# Mutating an antibody Fv against bacterial glutaredoxin

Target, glutaredoxin: MRTLEIELFTSPGCPRCARLRTLVDAYAARARSGVHVCVVDVVAELDRAVELGVRATPALVVDGRLVLTGTPTPARLRSLLDERLGRSRGKRE

Starting Fv, with VH and VL each numbered sequentially: VH: QVQLQQPGAELVKPGASVKLSCKASGYTFTSSLMHWVKQRPGRGLEWIGRILPKTGNIAYNEKFKSKATLTVDKPSSTAYMALSSLTSADSAVYYCARLLSQTRTDSSYWGQGTTLTVSS VL: QAVVTQESALTTSPGETVTLTCRSSTGAVGDGQYANWVQEKPDHLFTGLIGGTSSRFPGVPARFSGSLIGDKAALTITGGQTEDEAIYFCALVSFDSYVFGGGTKLTVL

Predicted complex (target, then binder):
Amino acid sequence: MRTLEIELFTSPGCPRCARLRTLVDAYAARARSGVHVCVVDVVAELDRAVELGVRATPALVVDGRLVLTGTPTPARLRSLLDERLGRSRGKRE
Amino acid sequence: QVQLQQPGAELVKPGASVKLSCKASGYTFTSSLMHWVKQRPGRGLEWIGRILPKTGNIAYNEKFKSKATLTVDKPSSTAYMALSSLTSADSAVYYCARLLSQTRTDSSYWGQGTTLTVSS
Amino acid sequence: QAVVTQESALTTSPGETVTLTCRSSTGAVGDGQYANWVQEKPDHLFTGLIGGTSSRFPGVPARFSGSLIGDKAALTITGGQTEDEAIYFCALVSFDSYVFGGGTKLTVL
Repeated sequence: MRTLEIELFTSPGCPRCARLRTLVDAYAARARSGVHVCVVDVVAELDRAVELGVRATPALVVDGRLVLTGTPTPARLRSLLDERLGRSRGKRE
Repeated sequence: QVQLQQPGAELVKPGASVKLSCKASGYTFTSSLMHWVKQRPGRGLEWIGRILPKTGNIAYNEKFKSKATLTVDKPSSTAYMALSSLTSADSAVYYCARLLSQTRTDSSYWGQGTTLTVSS
Repeated sequence: QAVVTQESALTTSPGETVTLTCRSSTGAVGDGQYANWVQEKPDHLFTGLIGGTSSRFPGVPARFSGSLIGDKAALTITGGQTEDEAIYFCALVSFDSYVFGGGTKLTVL
């Protein structure tokens, strides 16, 4: 079983980043297994952020692909991550 | 060691265009952002824009969008900035720079600058 | 575009502590921005000092420190040296852009 790799790109003093982090941490805590979350300071990884197409923070990169920018509703975030977690576990595809 | 090599001077006429070069060595050129900065006496420094050589992704300061065009030649590890429709306001020293937003195990590096003189 | 304001000139003496400041016209530094500090010495010699508001680049002497003071970024030189005579630029950095201040000329007498 592969781990869903979630990278949350943030910048200092960013309230929207803090909100998205709370939502992502809650998602990871409710997942039974196979979810890993890493918080990335965008300016420490600016070259990579630009390569991934990140243009603003917060941004969510899942398994090396940009998934969203900004802070979605909890329901939308859960839907996006559940779909990808299902692919990672092989249940749906 | 990191080096950013720029020609020392360019003299051009108003209305012409110029292509300024910046040859990089001592680091992985394709994976690091290259920035360009303008300096005029009494006006401090102005950020022009940056390019990621690997992907060609560019961001410009809005002030320079119609003036500057950033390109790279990956095989030669050379960054270029073309300036168009030159006027005396474009006379300045232009730097290429590897600017870091936060500290890493490496330092930021600046070229020595190209002095551009626009004169009839 | 934001305007970044720095003191135009400051004078200090060897061994003294001096603080340079950097203000943004659009809000507090640190609210979605970092401050970087760059030193310019004669013949266009630029050296990065501080990135991420408070972190020294490798090889930068410990007498240089960066901080936030209220809404401003600050560069403090603790126990200044004669070789610290230079122009110091603040850059406020947002995700994909830099805005430089006008620079502070520091004289060490």

All structures and outcomes here are computed predictions, and none comes from an experiment.

## VH p.Arg50Leu and VL p.Gln33Val

With leucine at VH 50 and valine at VL 33, predicted binding is weaker, and the starting design remains the parent. VH Arg50, in CDR-H2, rests against the target's Val50, while VL Gln33, in CDR-L1, has no lasting contact. Leucine's shorter reach may matter, but the variant cannot be placed reliably.

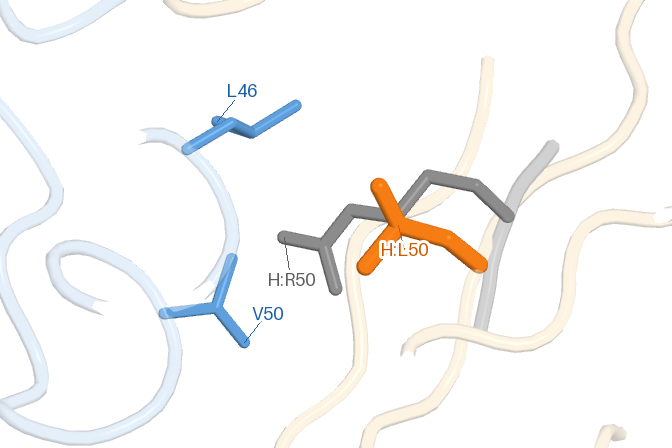
VH p.Arg50Leu near target Leu46 and Val50, with the old side chain gray, the new one orange and target residues blue. Throughout, dashed lines are the polar contacts of just the one model drawn; the text counts only contacts that most of the models share.

## VL p.Gly32Thr and p.Tyr34Ile

Threonine at VL 32 and isoleucine at VL 34 bring a predicted loss and are discarded. In the parent, Gly32 grazes target Pro12 and Gly13, and Tyr34 lies against target Pro12 and Val43. The variant's position is uncertain; two β-branched residues may restrict the shape of CDR-L1.

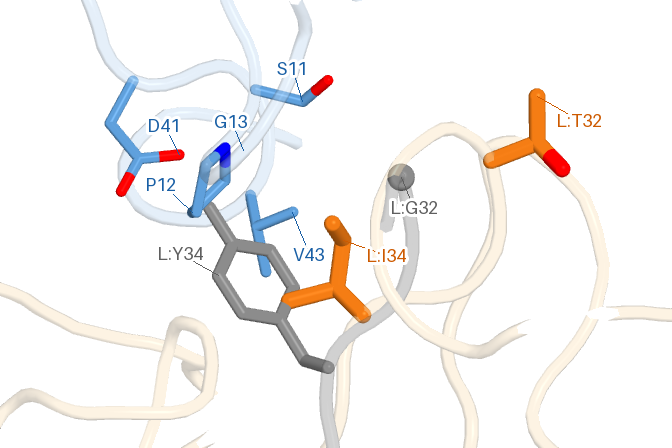
VL p.Tyr34Ile and p.Gly32Thr with target Ser11, Pro12, Gly13, Asp41 and Val43.

## VL p.Gln33Asn

Shortening VL Gln33 to asparagine makes the modelled interaction stronger, and this variant becomes the parent. Glutamine has no steady partner, whereas asparagine brushes target Pro12. So light a contact explains little, though the shorter amide might suit the loop's conformation.

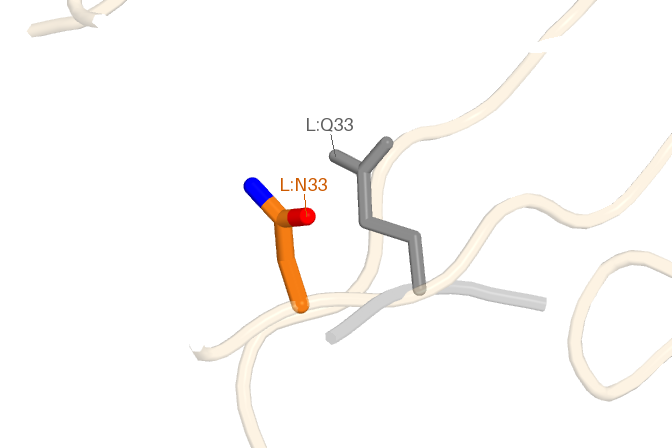
VL p.Gln33Asn, with no target residue near enough to draw.

## VH p.Thr55Arg and VL p.Asp31Trp

Arginine at VH 55 with tryptophan at VL 31 is inferior by the score, so the parent stands. Thr55 only grazes target Glu51, while arginine hydrogen-bonds to its backbone. Asp31 brushes target Gly13, and tryptophan also brushes Pro12.

Elsewhere, VL Gly32 and Tyr34 gain hydrogen bonds to target Pro12 and Asp41, respectively. However, VH Arg50 leaves target Val50, and VL Phe95 leaves target Ala56. Added hydrogen bonds evidently do not guarantee a better design.

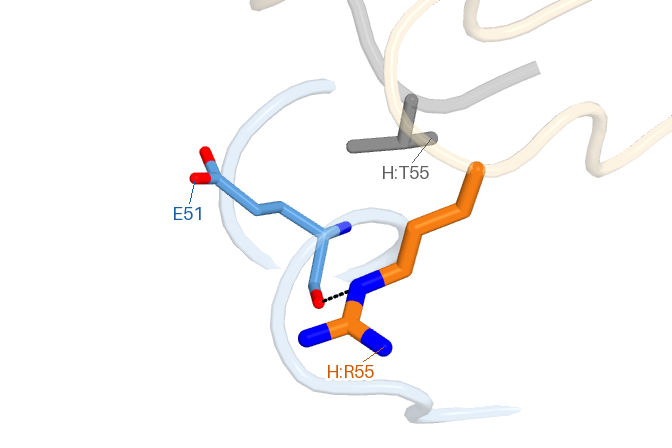
VH p.Thr55Arg beside target Glu51.

## VH p.Asn57Phe and VL p.Phe95Gln

Phenylalanine at VH 57 and glutamine at VL 95 produce a large predicted loss, and neither is kept. VH Asn57 touches target Val50. VL Phe95, in CDR-L3, covers a mostly nonpolar patch formed by target Val42, Leu46, Ala49, Val50, Val54, Arg55 and Ala56. A polar amide probably suits that patch poorly, but with two mutations and no reliable placement, the cause stays open.

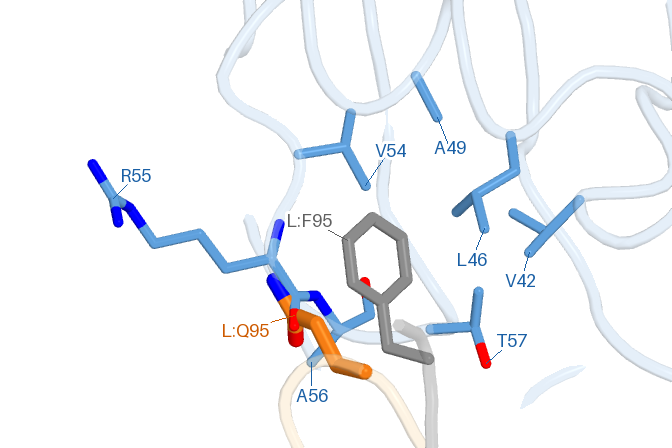
VL p.Phe95Gln, overlaid on the parent's pose, among target residues including Val42, Leu46 and Val54.

## VH p.Arg50Val and VL p.Phe95Val

When VH Arg50 and VL Phe95 both become valine, predicted binding is far weaker, and the parent is retained. Both original residues touch target Val50, and Phe95 also spans the neighboring patch. Shrinking them together plausibly removes too much packing, although no dependable complex emerges to show it.

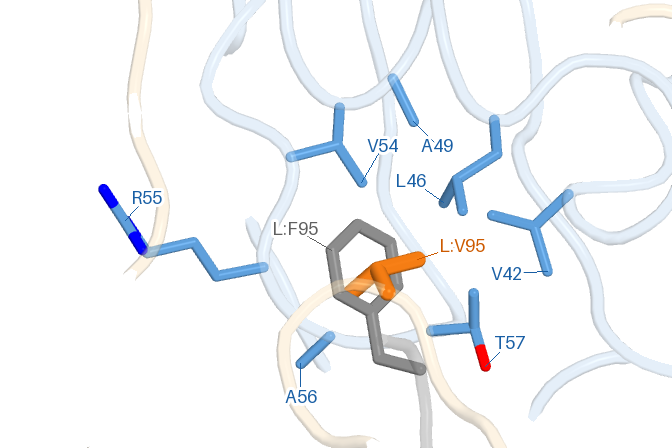
VL p.Phe95Val facing target residues including Val42, Leu46, Val54 and Arg55.

## VL p.Tyr34Lys and p.Asp96Ile

Lysine at VL 34 and isoleucine at VL 96 give a predicted gain, and both enter the parent. Lysine preserves tyrosine's packing against target Pro12 and Val43 and adds a salt bridge to Asp41. Its hydrocarbon stem and charged tip seem well matched to this mixed surface. Asp96 touches target Leu46, whereas isoleucine has no steady contact.

VH Ser101 now packs against target Val43 and hydrogen-bonds to its backbone, and VH Gln102 meets target Ala44. VH Arg50 and VL Phe95 both lose target Val50. The salt bridge is an attractive explanation, but neither mutation is tested alone.

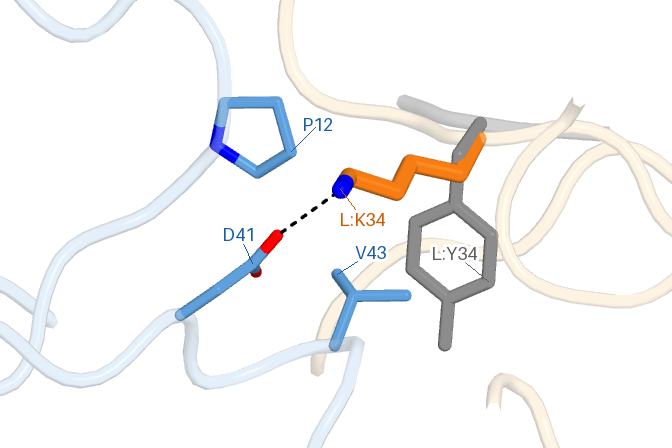
VL p.Tyr34Lys with target Pro12, Asp41 and Val43, the old binder overlaid on the new pose.

## VH p.Leu33Ser and p.Leu52Thr

Changing VH Leu33 to serine and VH Leu52 to threonine makes the modelled interaction much weaker; both leucines stay. Leu33, in CDR-H1, sits against Leu46, Asp47 and Val50 of the target helix, with a backbone hydrogen bond to Asp47. Leu52, in CDR-H2, covers target Val50 and Glu51. The variant has no trustworthy placement, perhaps because small polar side chains leave the helix poorly covered.

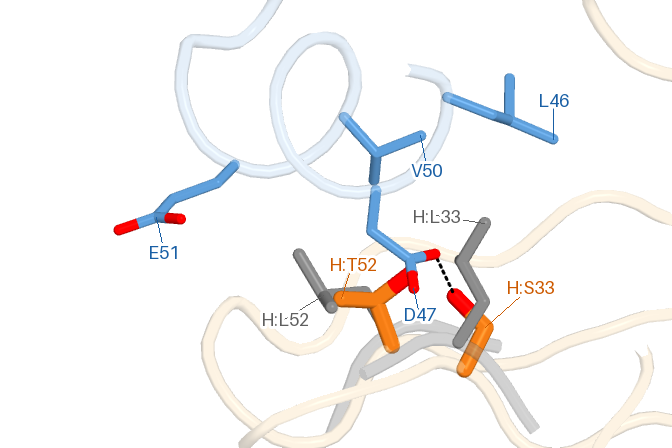
VH p.Leu33Ser and p.Leu52Thr along target Leu46, Asp47, Val50 and Glu51.

## VH p.Leu33Phe and p.Ser101Leu

The variant with phenylalanine at VH 33 and leucine at VH 101 is far inferior by the score and is dropped. Leu33 already fits against the target helix, and Ser101, in CDR-H3, lies close enough to bond to the backbone of target Val43. Larger side chains could crowd either site, and leucine lacks serine's hydroxyl, but the complex is too uncertain to tell.

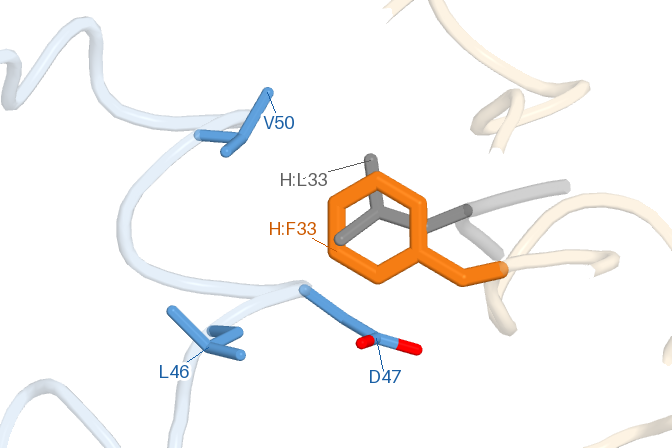
VH p.Leu33Phe beside target Leu46, Asp47 and Val50.

## VH p.Asn57His and VL p.Phe95Ile

With histidine at VH 57 and isoleucine at VL 95, predicted binding is stronger, and the pair is carried forward. Histidine keeps asparagine's contact with target Val50, possibly offering it a broader face. Isoleucine retains phenylalanine's contacts with target Val42, Val54 and Arg55 but gives up Leu46 and Ala56. The contacts do not explain the gain, though they show that an aliphatic side chain can occupy this patch.

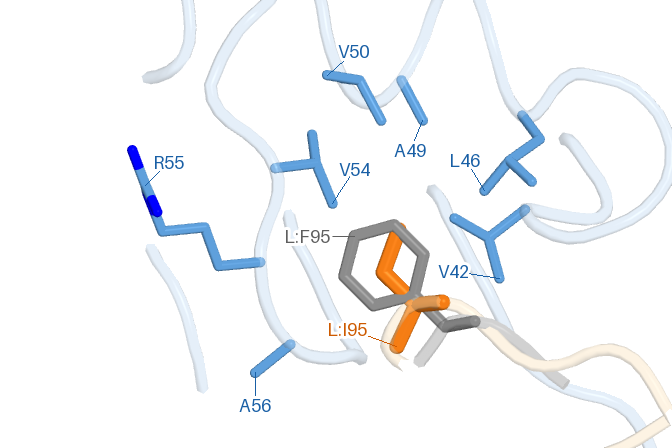
VL p.Phe95Ile among target residues including Val42, Leu46, Val54, Arg55 and Ala56.

## VH p.Leu33Phe and VL p.Ile95Trp

A large predicted loss follows when VH Leu33 becomes phenylalanine and VL Ile95 becomes tryptophan, so the parent is unchanged. Rings replace the aliphatic groups that meet the target helix and the target's Val42, Val54 and Arg55. Either may be too bulky, and the variant finds no convincing orientation.

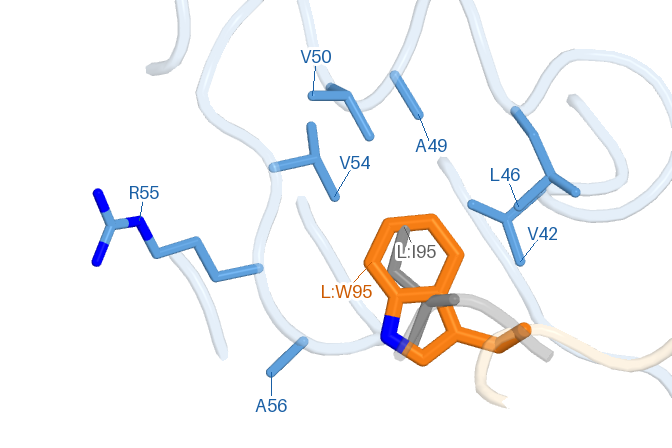
VL p.Ile95Trp with target residues including Val42, Val54 and Arg55.

## VL p.Ile95Val

Trimming VL Ile95 to valine makes the modelled interaction weaker, and isoleucine stays. Both side chains touch target Val42, Val54 and Arg55. Since this mutation comes alone, it suggests that isoleucine's extra carbon helps fill the space between the same partners.

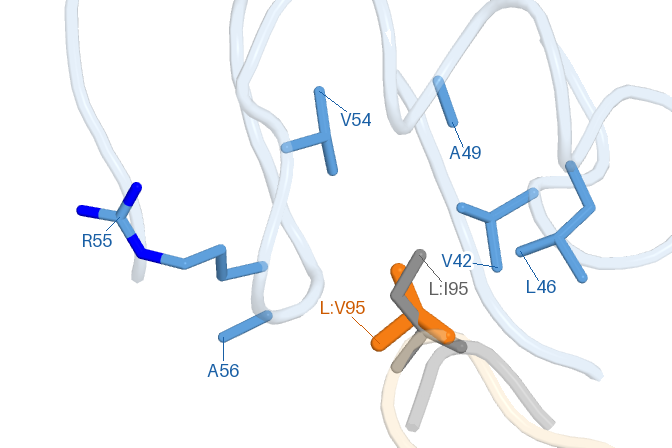
VL p.Ile95Val with target residues including Val42, Val54 and Arg55.

## VL p.Val93Tyr

Tyrosine in place of VL Val93 leaves predicted binding much weaker and is not adopted. The valine, in CDR-L3, makes a compact nonpolar contact with target Val43. With tyrosine, no reliable complex is predicted, suggesting there is little room for a ring.

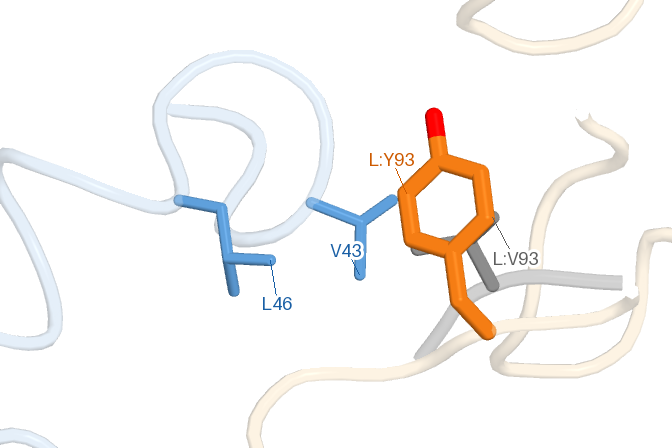
VL p.Val93Tyr near target Val43 and Leu46.

## VH p.Leu33Asp and VL p.Ile95Trp

Aspartate at VH 33 with tryptophan at VL 95 is far inferior by the score, and the parent holds. Aspartate would put negative charge where leucine meets target Leu46, Val50 and the acidic Asp47. Tryptophan may also overfill isoleucine's site by target Val42 and Val54. The variant's placement is unresolved, so the effects cannot be separated.

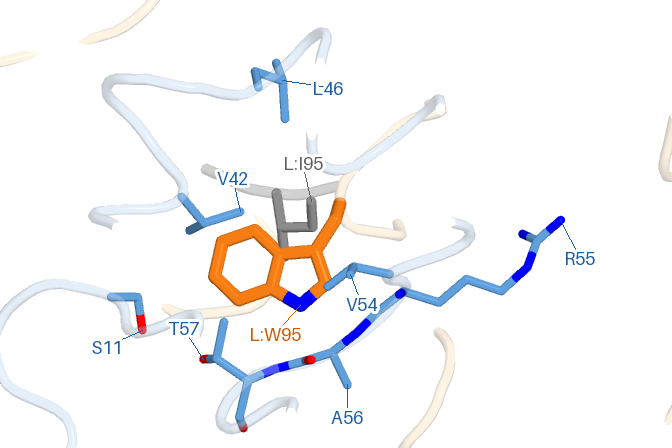
VL p.Ile95Trp amid target residues including Val42, Leu46, Val54 and Arg55.

## VH p.Thr103Ser and VL p.Tyr98Trp

Serine at VH 103 and tryptophan at VL 98 yield a predicted gain, making this variant the parent. Neither threonine nor serine at 103, in CDR-H3, holds a target contact. Tyr98, in CDR-L3, has none either, but tryptophan just reaches target Leu46. That leucine also gains VH Ser101 as a partner and loses VH Leu33. Subtle repacking may help, though neither mutation can be credited alone.

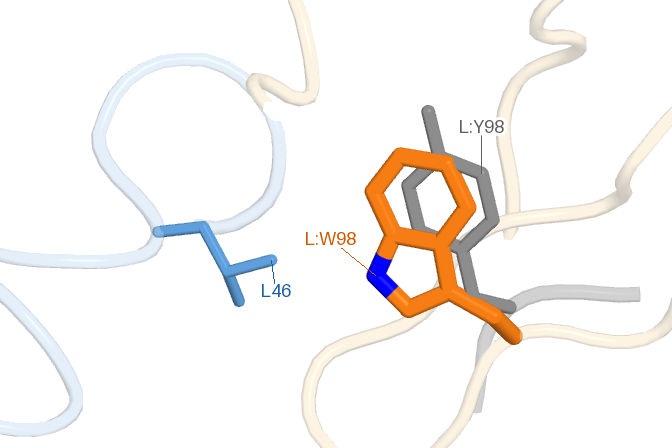
VL p.Tyr98Trp near target Leu46.

## VH p.Leu33Arg and VL p.Gly30Lys

Introducing arginine at VH 33 and lysine at VL 30 makes the modelled interaction far weaker, and both are discarded. Leu33 lies against target Asp47 and Val50, while Gly30, in CDR-L1, skims target Pro12 and Gly13. Arginine could in principle pair with Asp47, but no credible complex appears. Long charged side chains may fit one or both sites poorly.

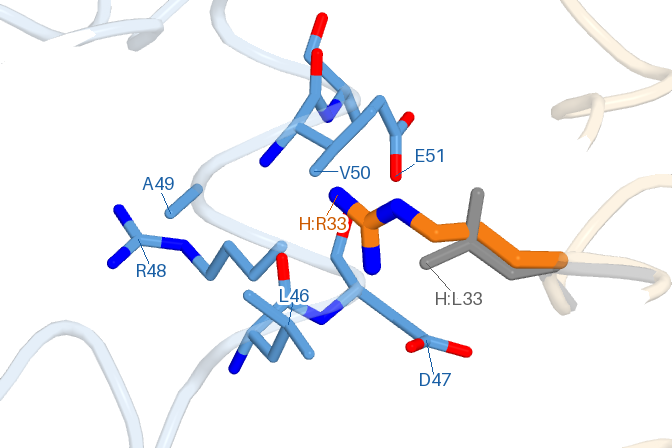
VH p.Leu33Arg, overlaid on the parent's pose, beside target Leu46 through Glu51.

## What the target wants from a binder

The best design carries VH p.Asn57His and p.Thr103Ser with VL p.Gln33Asn, p.Tyr34Lys, p.Phe95Ile, p.Asp96Ile and p.Tyr98Trp. Its predicted binding is far stronger than the starting design's, and its interface is modelled with confidence.

Final sequence: VH: QVQLQQPGAELVKPGASVKLSCKASGYTFTSSLMHWVKQRPGRGLEWIGRILPKTGHIAYNEKFKSKATLTVDKPSSTAYMALSSLTSADSAVYYCARLLSQSRTDSSYWGQGTTLTVSS VL: QAVVTQESALTTSPGETVTLTCRSSTGAVGDGNKANWVQEKPDHLFTGLIGGTSSRFPGVPARFSGSLIGDKAALTITGGQTEDEAIYFCALVSIISWVFGGGTKLTVL

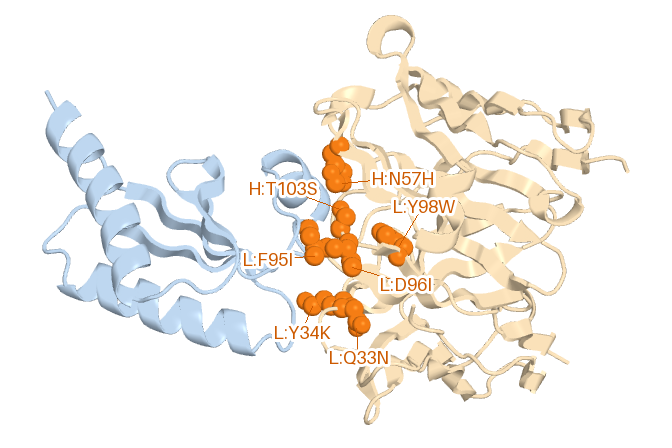
The whole final complex, with the target pale blue, the binder pale orange and side chains that differ from the start as orange spheres.

The predictions favor medium-sized side chains over the target helix: VH Leu33, Leu52 and His57 converge on its Val50. Every variant replacing VH Leu33 fares far worse, although each carries a second mutation. The patch of target Val42, Val54 and Arg55 favors isoleucine over valine at VL 95. Target Val43 is served by compact residues, VL Val93 and the hydrogen-bonding VH Ser101.

Positive charge fits where it meets an acid, as with VL Lys34 at target Asp41 and VH Lys54, never varied, at target Glu51. Beside target Pro12, the predictions favor asparagine at VL 33, and VL Gly32 supplies a backbone hydrogen bond.

They argue against tyrosine at VL 93 and, less directly, against tryptophan or glutamine at VL 95 and polar, charged or aromatic replacements for VH Leu33.